Engineer: The target is a Knr4/Smi1-like domain-containing protein from Alphaproteobacteria: MTYEYLKQFIPGGSEVNDNWFLPLKSEEIVTAEQKLGVNFPSQLRSFYQEIGFGMLRSPEIPPAGYEFYNNNEILPPLVVAHFSKEIIRFRTETIEGPAECEDHWMSNATLEMLEPGDLPFFEIGDSSRFLIMRPASHDPNAVWTPSHIKIEDSFERFIWRLYYESPWFYDDIIEAHYNKSRLS

The starting nanobody, numbered sequentially along its chain, is: EVQLVESGGGLVRAGGSLRLSCAASLRTFLLSFAKFGWFRQDPGKEREFVAAIYWGISYTSYPDSVKGRFTISKDNARNAVYLQMNNLKPEDTAVYYCAVKNILGTDRDERYYWGQGTQVTVSS

Here is the predicted structure of the unmutated complex.
């Protein structure tokens, strides 16, 4: 088991602002995969089976510019399946341009960058940002931004780094990518 | 602009019940990506997560501290969420806030849109 270090936070932590996870019944995972028409990537599926879903939180105040990291969330499988399907439906119904999404609520750029089958599995802090996995890709267990910046080669490694290294390590990677692009 | 209107707070004895309401000014089409939450805050403390609902699928979640006592629900006709609070305890005393966000947004600036808050006081 690769997630044993998180079992101490099941069922949902007893302390405010601690990591907490809620276990899942196998039926919920299977139902989500049926709705998706594919299996979850193996490392995410194992996380759902062994741990469940919930929040990786830091008890410490993040540095300036990292204010959203205290409430990182691994989304429940049915929610992931719902959002994956809704992305396709929303793009189809709003091909003419989503007039309802002209404000801060939704961006056409995000919808255009996502591909069918992309799984929005991870909510970044208390923000509208998220990370995806791409089951149909060469690297189904890798973690990406919607704009296709690779955050980590492996979901298992991604979770380990959030817990042991930094609950905001993904922002350093995103910033480095944009700095490299500007210098190119 | 997203606006949230909260109601239903008040004073209640321990063991009693209250129902909070939160109406959202979002168009129904956009609610498929919405996550509503109830949060509470004691003076001098950080805001505490109480309940969430993913509107499009009615998926709910609760921390252990309120699980089994509190229920979040929605009303499609009113674009509203409710928090039914049962078997209230003095430690549930707080200002309760309704919040909503778009889970699949790209804007780093905005996270939750917040209501004004409503006071819940549970006396012994």
């Amino acid at each position: 088991m690769t997630y044993e270090y998180l079992k101490q936070f099941i069922p949902g932590g007893s302390e405010v602002n601690d990591n907490w996870f809620l276990p899942l019944k196998s039926e919920e995972i299977v139902t989500a995969e049926q709705k998706l028409g594919v299996n979850f990537p193996s490392q995410l599926r194992s996380f759902y089976q062994e741990i469940g879903f919930g929040m990786l939180r830091s008890p410490e105040i993040p540095p300036a510019g990292y204010e959203f990291y205290n409430n990182n969330e691994i989304l429940p499988p049915l929610v992931v399946a719902h959002f994956s399907k809704e992305i396709i439906r929303f793009r189809t119904e709003t091909i003419e341009g989503p007039a309802e999404c002209e404000d801060h609520w939704m961006s056409n750029a995000t919808l255009e960058m996502l591909e069918p089958g992309d799984l929005p599995f991870f909510e970044i802090g208390d923000s509208s940002r998220f990370l995806i996995m791409r089951p149909a890709s060469h690297d189904p267990n890798a973690v990406w931004t919607p704009s296709h910046i690779k955050i980590e080669d492996s979901f298992e490694r991604f979770i380990w780094r959030l817990y042991y290294e930094s609950p905001w390590f993904y922002d350093d990677i995103i910033e480095a990518h944009y700095n490299k692009s500007r210098l190119s | 602009e997203v606006q949230l209107v909260e109601s239903g707070g008040g004073l209640v004895r321990a063991g009693g019940s209250l129902r909070l309401s939160c109406a959202a000014s979002l168009r129904t089409f956009l609610l498929s990506f919405a996550k509503f939450g109830w949060f509470r805050q004691d003076p001098g403390k950080e805001r505490e997560f109480v309940a969430a609902i993913y509107w499009g699928i009615s998926y709910t979640s609760y921390p252990d501290s309120v699980k089994g006592r509190f229920t979040i629900s929605k009303d499609n006709a009113r674009n509203a969420v409710y928090l039914q609070m049962n078997n209230l305890k003095p430690e549930d005393t707080a200002v309760y806030y309704c919040a909503v966000k778009n889970i699949l947004g790209t804007d780093r600036d905005e996270r939750y849109y917040w209501g004004q808050g409503t006071q819940v006081t549970v006396s012994s």

Analyst: All structures and binding effects here are computed, and would take experiments to confirm.

Engineer: What does R27->Q + G56->R do to the nanobody?

Analyst: It is predicted to diminish binding sharply. R27 in CDR1 has no stable contact to begin with, and G56 in CDR2 only grazes target H82. The variant cannot be placed reliably, so contacts don't reveal which mutation matters.

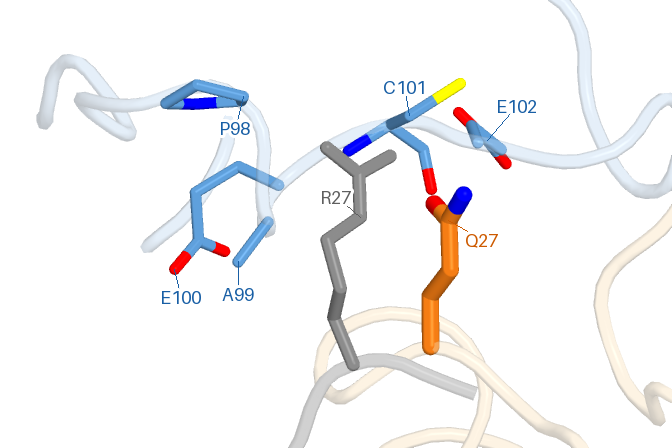
R27->Q near target residues P98 to E102, with the old side chain gray, the new one orange and the target blue. The close-ups each come from a single predicted structure, whose polar contacts are dashed; the text counts only contacts that most of the models share.

Engineer: How about Y59->V + Y113->I?

Analyst: This variant is predicted to bind more weakly. Y59 in CDR2 hydrogen-bonds to target E28 and rests against F53, P76, L78 and V79, whereas the short valine reaches only V79. In CDR3, isoleucine retains Y113's contact with target W105. That points toward position 59, though the mutations aren't separated.

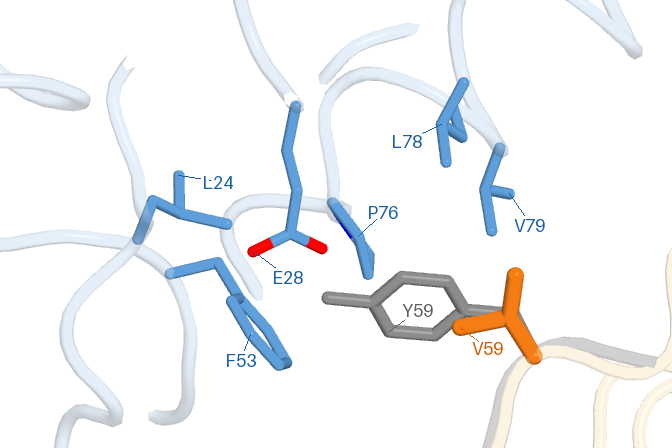
Y59->V with target E28, F53, P76, L78 and V79.

Engineer: And Y59->R + D107->S?

Analyst: By the model, it is far less likely to bind. Arginine forms a salt bridge with target E28 but loses L78, and a charged side chain may suit this largely hydrophobic patch poorly. CDR3 position 107 is marginal either way, while binder R111 loses target D126. Either mutation could contribute.

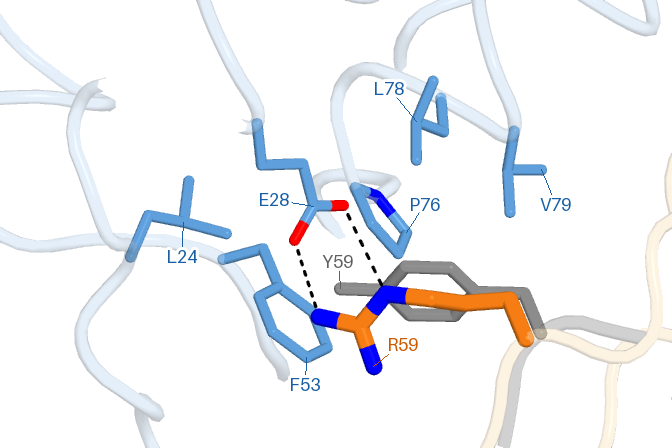
Y59->R beside target E28, F53, P76 and V79.

Engineer: What happens with I57->F alone?

Analyst: Predicted binding becomes much weaker. I57 in CDR2 nestles against L78, V79 and H82 on a target helix. Phenylalanine yields no trustworthy complex, perhaps because its larger, rigid ring cannot fit there.

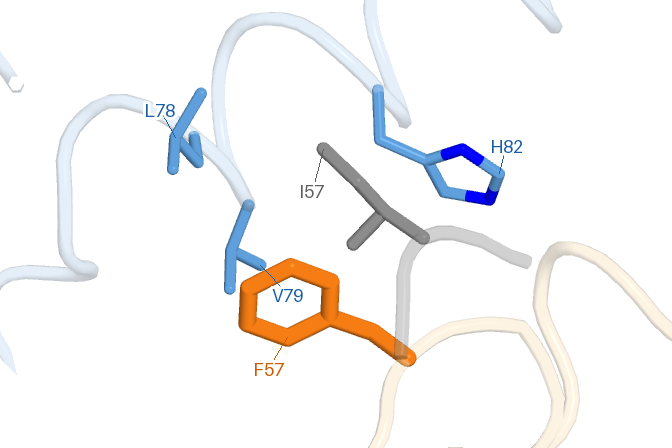
I57->F by target L78, V79 and H82.

Engineer: What about Y59->W + L104->S?

Analyst: The pair is predicted to diminish binding greatly. Tryptophan keeps the hydrogen bond to target E28 and the hydrophobic neighbors. In CDR3, serine gives up L104's contacts with target F83, I87, P120 and F130, and takes over binder G105's backbone bond to S128. Losing that hydrophobic cover looks costly, but tryptophan may also contribute.

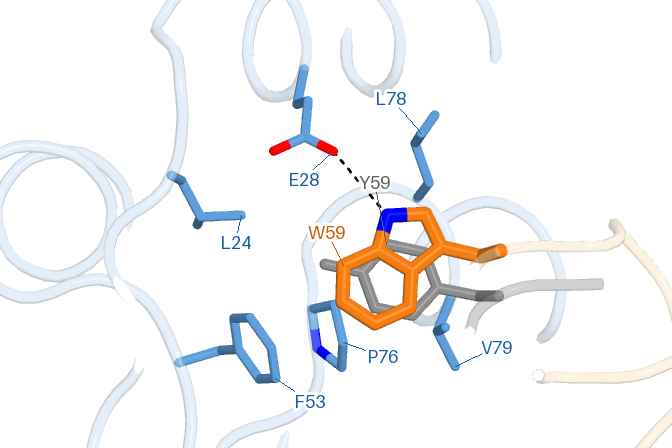
Y59->W with target E28, F53, P76, L78 and V79.

Engineer: How does Y59->I + R108->E fare?

Analyst: It is much less likely to bind, according to the model. Isoleucine cannot supply Y59's hydrogen bond to target E28, and glutamate reverses the charge of a CDR3 residue lying against target R129. With no dependable placement for the variant, their effects remain unresolved.

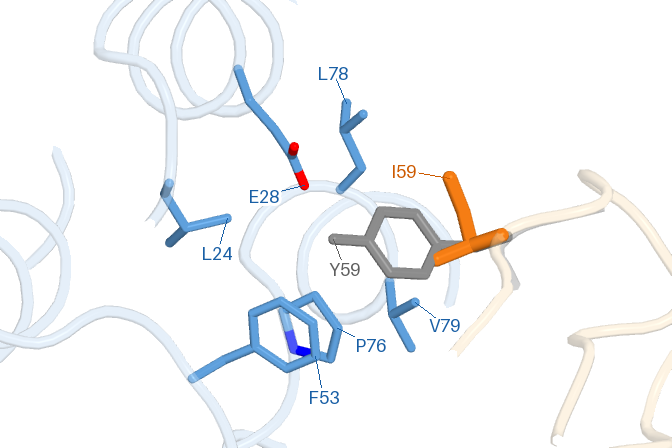
Y59->I, overlaid on the earlier design's pose, near target E28, F53 and V79.

Engineer: And Y59->F by itself?

Analyst: Binding is predicted to be weaker. The ring still meets target F53, P76 and V79, but the E28 hydrogen bond and L78 contact disappear, as does binder R111's contact with target D126. Since only a hydroxyl is removed, that group appears to help anchor the ring.

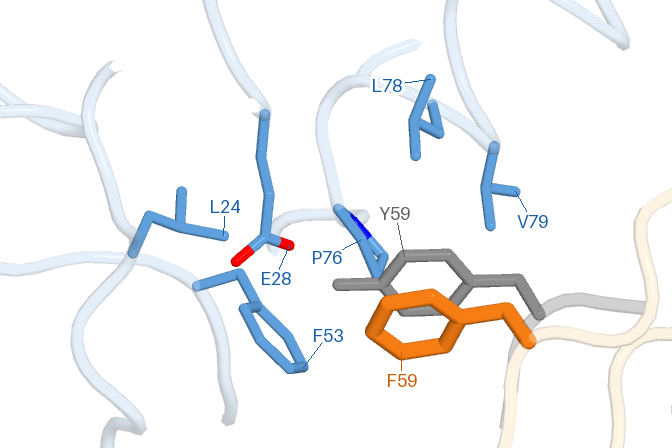
Y59->F among target E28, F53, P76, L78 and V79.

Engineer: What does S32->L do?

Analyst: The model predicts that it diminishes binding. S32 in CDR1 hydrogen-bonds to target E86 and, through its backbone, to H82. Leucine keeps only the backbone bond, which suggests this acidic spot prefers a small polar partner. The starting design remains the current lead.

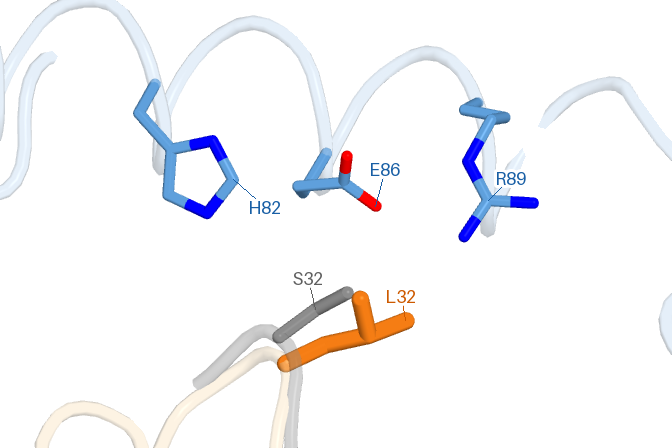
S32->L near target H82, E86 and R89.

Engineer: How about G105->A + D107->N?

Analyst: Together they are predicted to boost binding, and this variant becomes the current lead. In CDR3, alanine preserves glycine's backbone bond to target S128, adds one to R129 and presses against W105 and S128. Asparagine removes a negative charge but, like aspartate, only skims the target. Binder F33 also gains target I87, and binder K101 forms a salt bridge with D126. Alanine may steady the loop, though neither mutation can be credited alone.

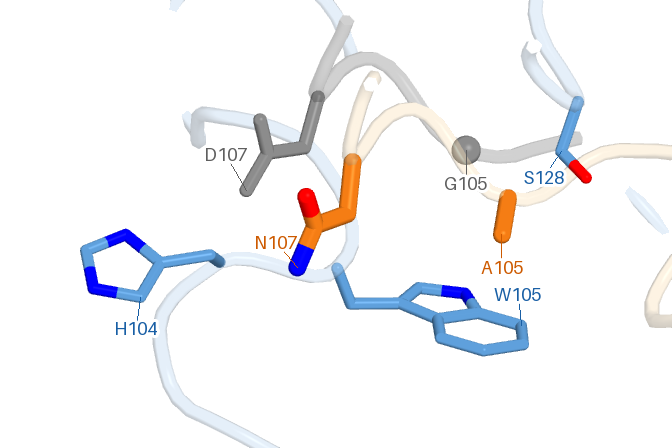
G105->A + D107->N beside target H104, W105 and S128.

Engineer: On that background, what about Y54->G?

Analyst: The variant is predicted to bind far more weakly. Y54 in CDR2 hydrogen-bonds to target E73 and covers L75, P76, V79 and F83. Glycine offers neither ring nor hydroxyl, and no credible complex emerges, so this tyrosine is probably an anchor.

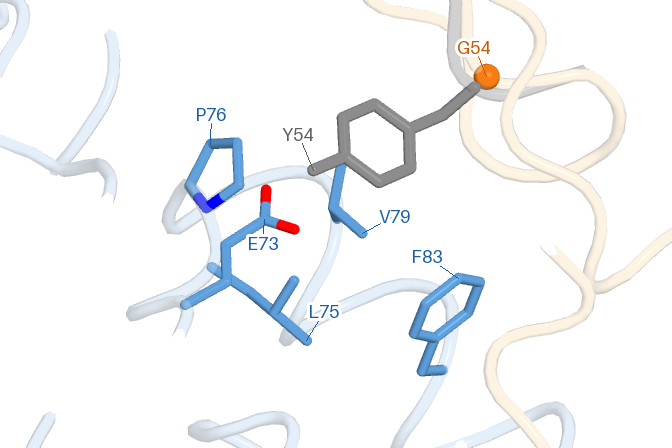
Y54->G, overlaid on the earlier design's pose, with target E73, L75, P76, V79 and F83.

Engineer: What comes of K35->H + G56->Q?

Analyst: Binding is predicted to diminish steeply. K35 in CDR1 forms a salt bridge with target E73, which the shorter, mostly neutral histidine merely brushes. Glutamine adds contact with target H82, but the nanobody repositions: its K101 switches from target D126 to E73, and its L104 leaves F83. The lost lysine bridge is a plausible cause, although both variants replacing G56 fare badly.

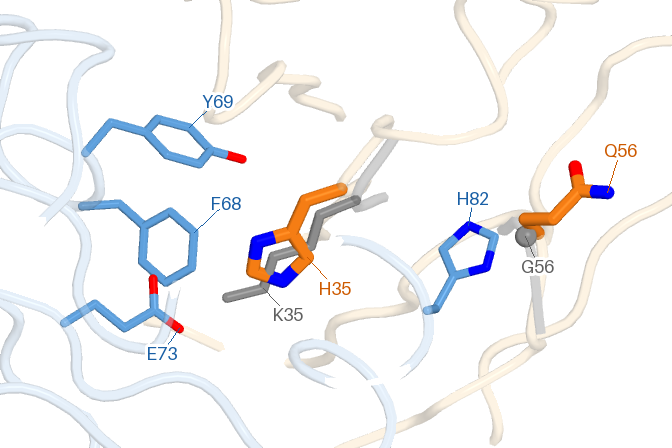
K35->H + G56->Q with target F68, Y69, E73 and H82.

Engineer: And N102->D?

Analyst: Predicted binding is essentially unchanged, so the current lead stays. N102 in CDR3 touches target W105 and makes a backbone bond to S128, while aspartate only grazes S128. As the nanobody resettles, its I103 gains target F130 and its L104 gains E112, but its Y54 loses L75 and P76. Gains and losses may cancel.

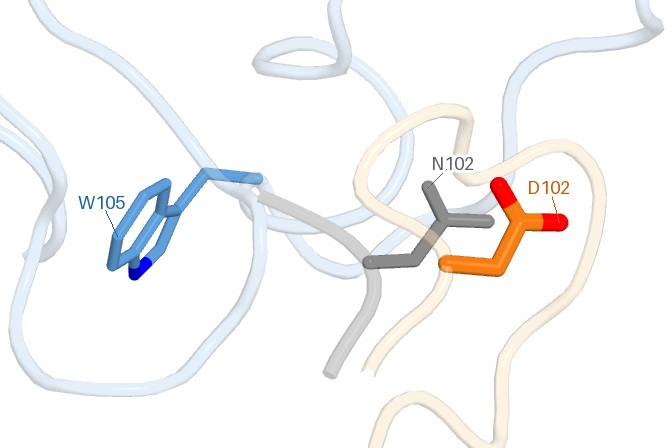
N102->D next to target W105.

Engineer: What about F33->Y + Y112->G?

Analyst: The model makes this variant less likely to bind. F33 in CDR1 lies against target F83, E86, I87, F90 and W105. Tyrosine meets just E86 and M106, possibly because its hydroxyl is unwelcome among hydrophobic residues. CDR3 position 112 has only faint contact before and after, but glycine could loosen the loop. The nanobody also moves, losing its K101 bridge to target D126, so the cause is uncertain.

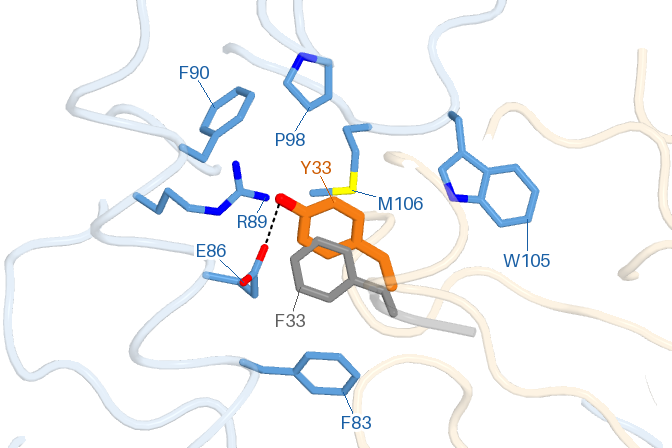
F33->Y near target F83, E86, F90, W105 and M106.

Engineer: What does Y59->W do alone in the current lead?

Analyst: It is predicted to bind much more weakly. Tryptophan retains target F53, P76, L78 and V79 but loses the E28 hydrogen bond. The nanobody sits differently, gaining contacts with target F68 while its K101 loses D126. Across the substitutions at 59, tyrosine's shape and hydroxyl together seem to fit best.

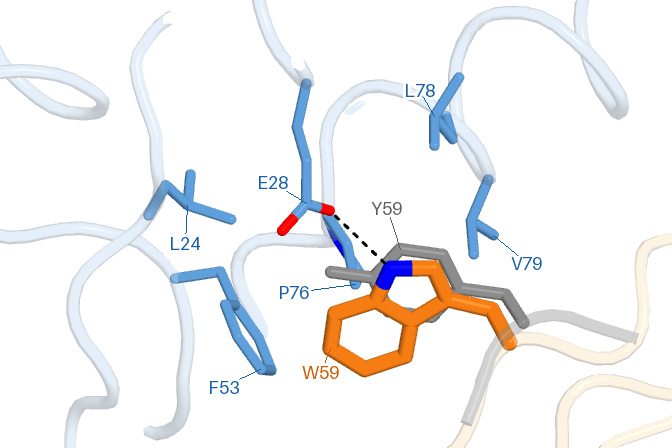
Y59->W alone, with target E28, F53, P76, L78 and V79.

Engineer: How about E110->N?

Analyst: The chance of binding stays about level in the model, and the mutation is not kept. E110 in CDR3 only skirts target W105 and the D126 to S128 loop. Asparagine hydrogen-bonds to target E123, as does binder L104's backbone, but the loss of binder K101's salt bridge to D126 may offset this.

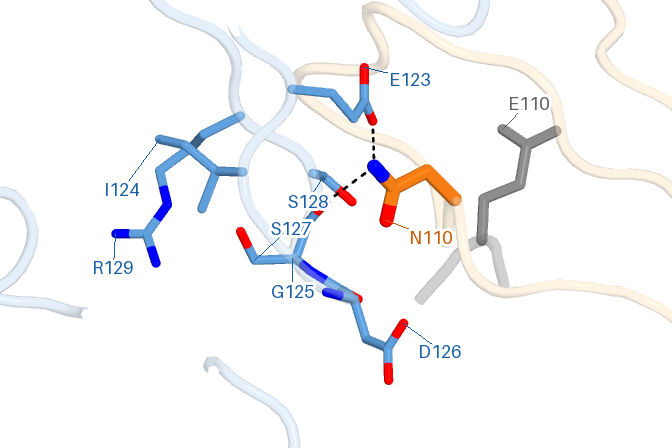
E110->N along target residues E123 to R129.

Engineer: And T106->R?

Analyst: This variant is predicted to bind more tightly and becomes the current lead. T106 in CDR3 hydrogen-bonds to the backbone of target W105 and touches M106. Arginine instead forms a salt bridge with target E112, lies against A99 and makes a backbone bond to R129. Binder R111 and Y112 settle against target S127 and D126, while binder L30 and A105 leave W105. The long, positive side chain probably helps by reaching an acid that threonine cannot.

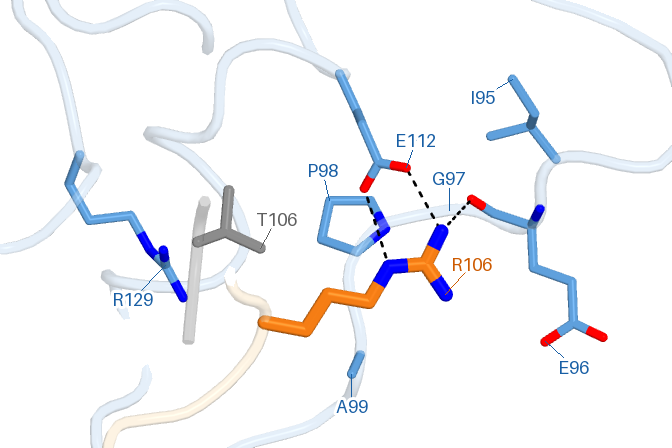
T106->R with target A99, E112 and R129.

Engineer: Which design comes out best overall?

Analyst: The one carrying G105->A + T106->R + D107->N. It is predicted to bind far more tightly than the start, with a confidently modelled interface.

Its sequence is: EVQLVESGGGLVRAGGSLRLSCAASLRTFLLSFAKFGWFRQDPGKEREFVAAIYWGISYTSYPDSVKGRFTISKDNARNAVYLQMNNLKPEDTAVYYCAVKNILARNRDERYYWGQGTQVTVSS

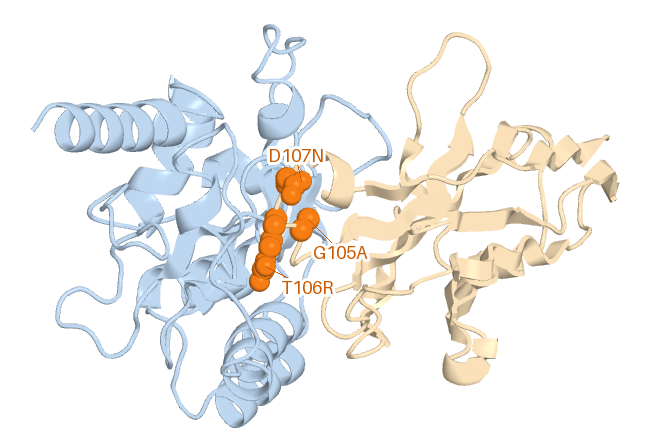
The whole final complex, with the target pale blue, the nanobody pale orange and the changed side chains as orange spheres.

Engineer: So what does this target want from a binder?

Analyst: The predictions favor hydrophobic cover of the target's helical surface from L78 to F90, with polar partners for the surrounding acids. In CDR2, that means tyrosines at 54 and 59, whose rings meet hydrophobic residues while their hydroxyls reach target E73 and E28, and a compact isoleucine at 57. In CDR1, it means a small polar S32 for target E86, a nonpolar F33 against F83, I87 and F90, and a positive K35 for E73.

CDR3 is where the predicted gains arise. Its hydrophobic I103 and L104 meet target L111, its K101 pairs with E123 and D126, and its R106 pairs with E112. Alanine at 105, favored together with asparagine at 107, bonds through its backbone to target R129. Binder positions 102 and 110 tolerate the swaps tried, without net benefit.

The predictions argue against replacing either CDR2 tyrosine, enlarging I57 to phenylalanine or putting leucine at 32. Less certainly, because these come only in pairs, they also disfavor replacing F33, K35, G56 or L104.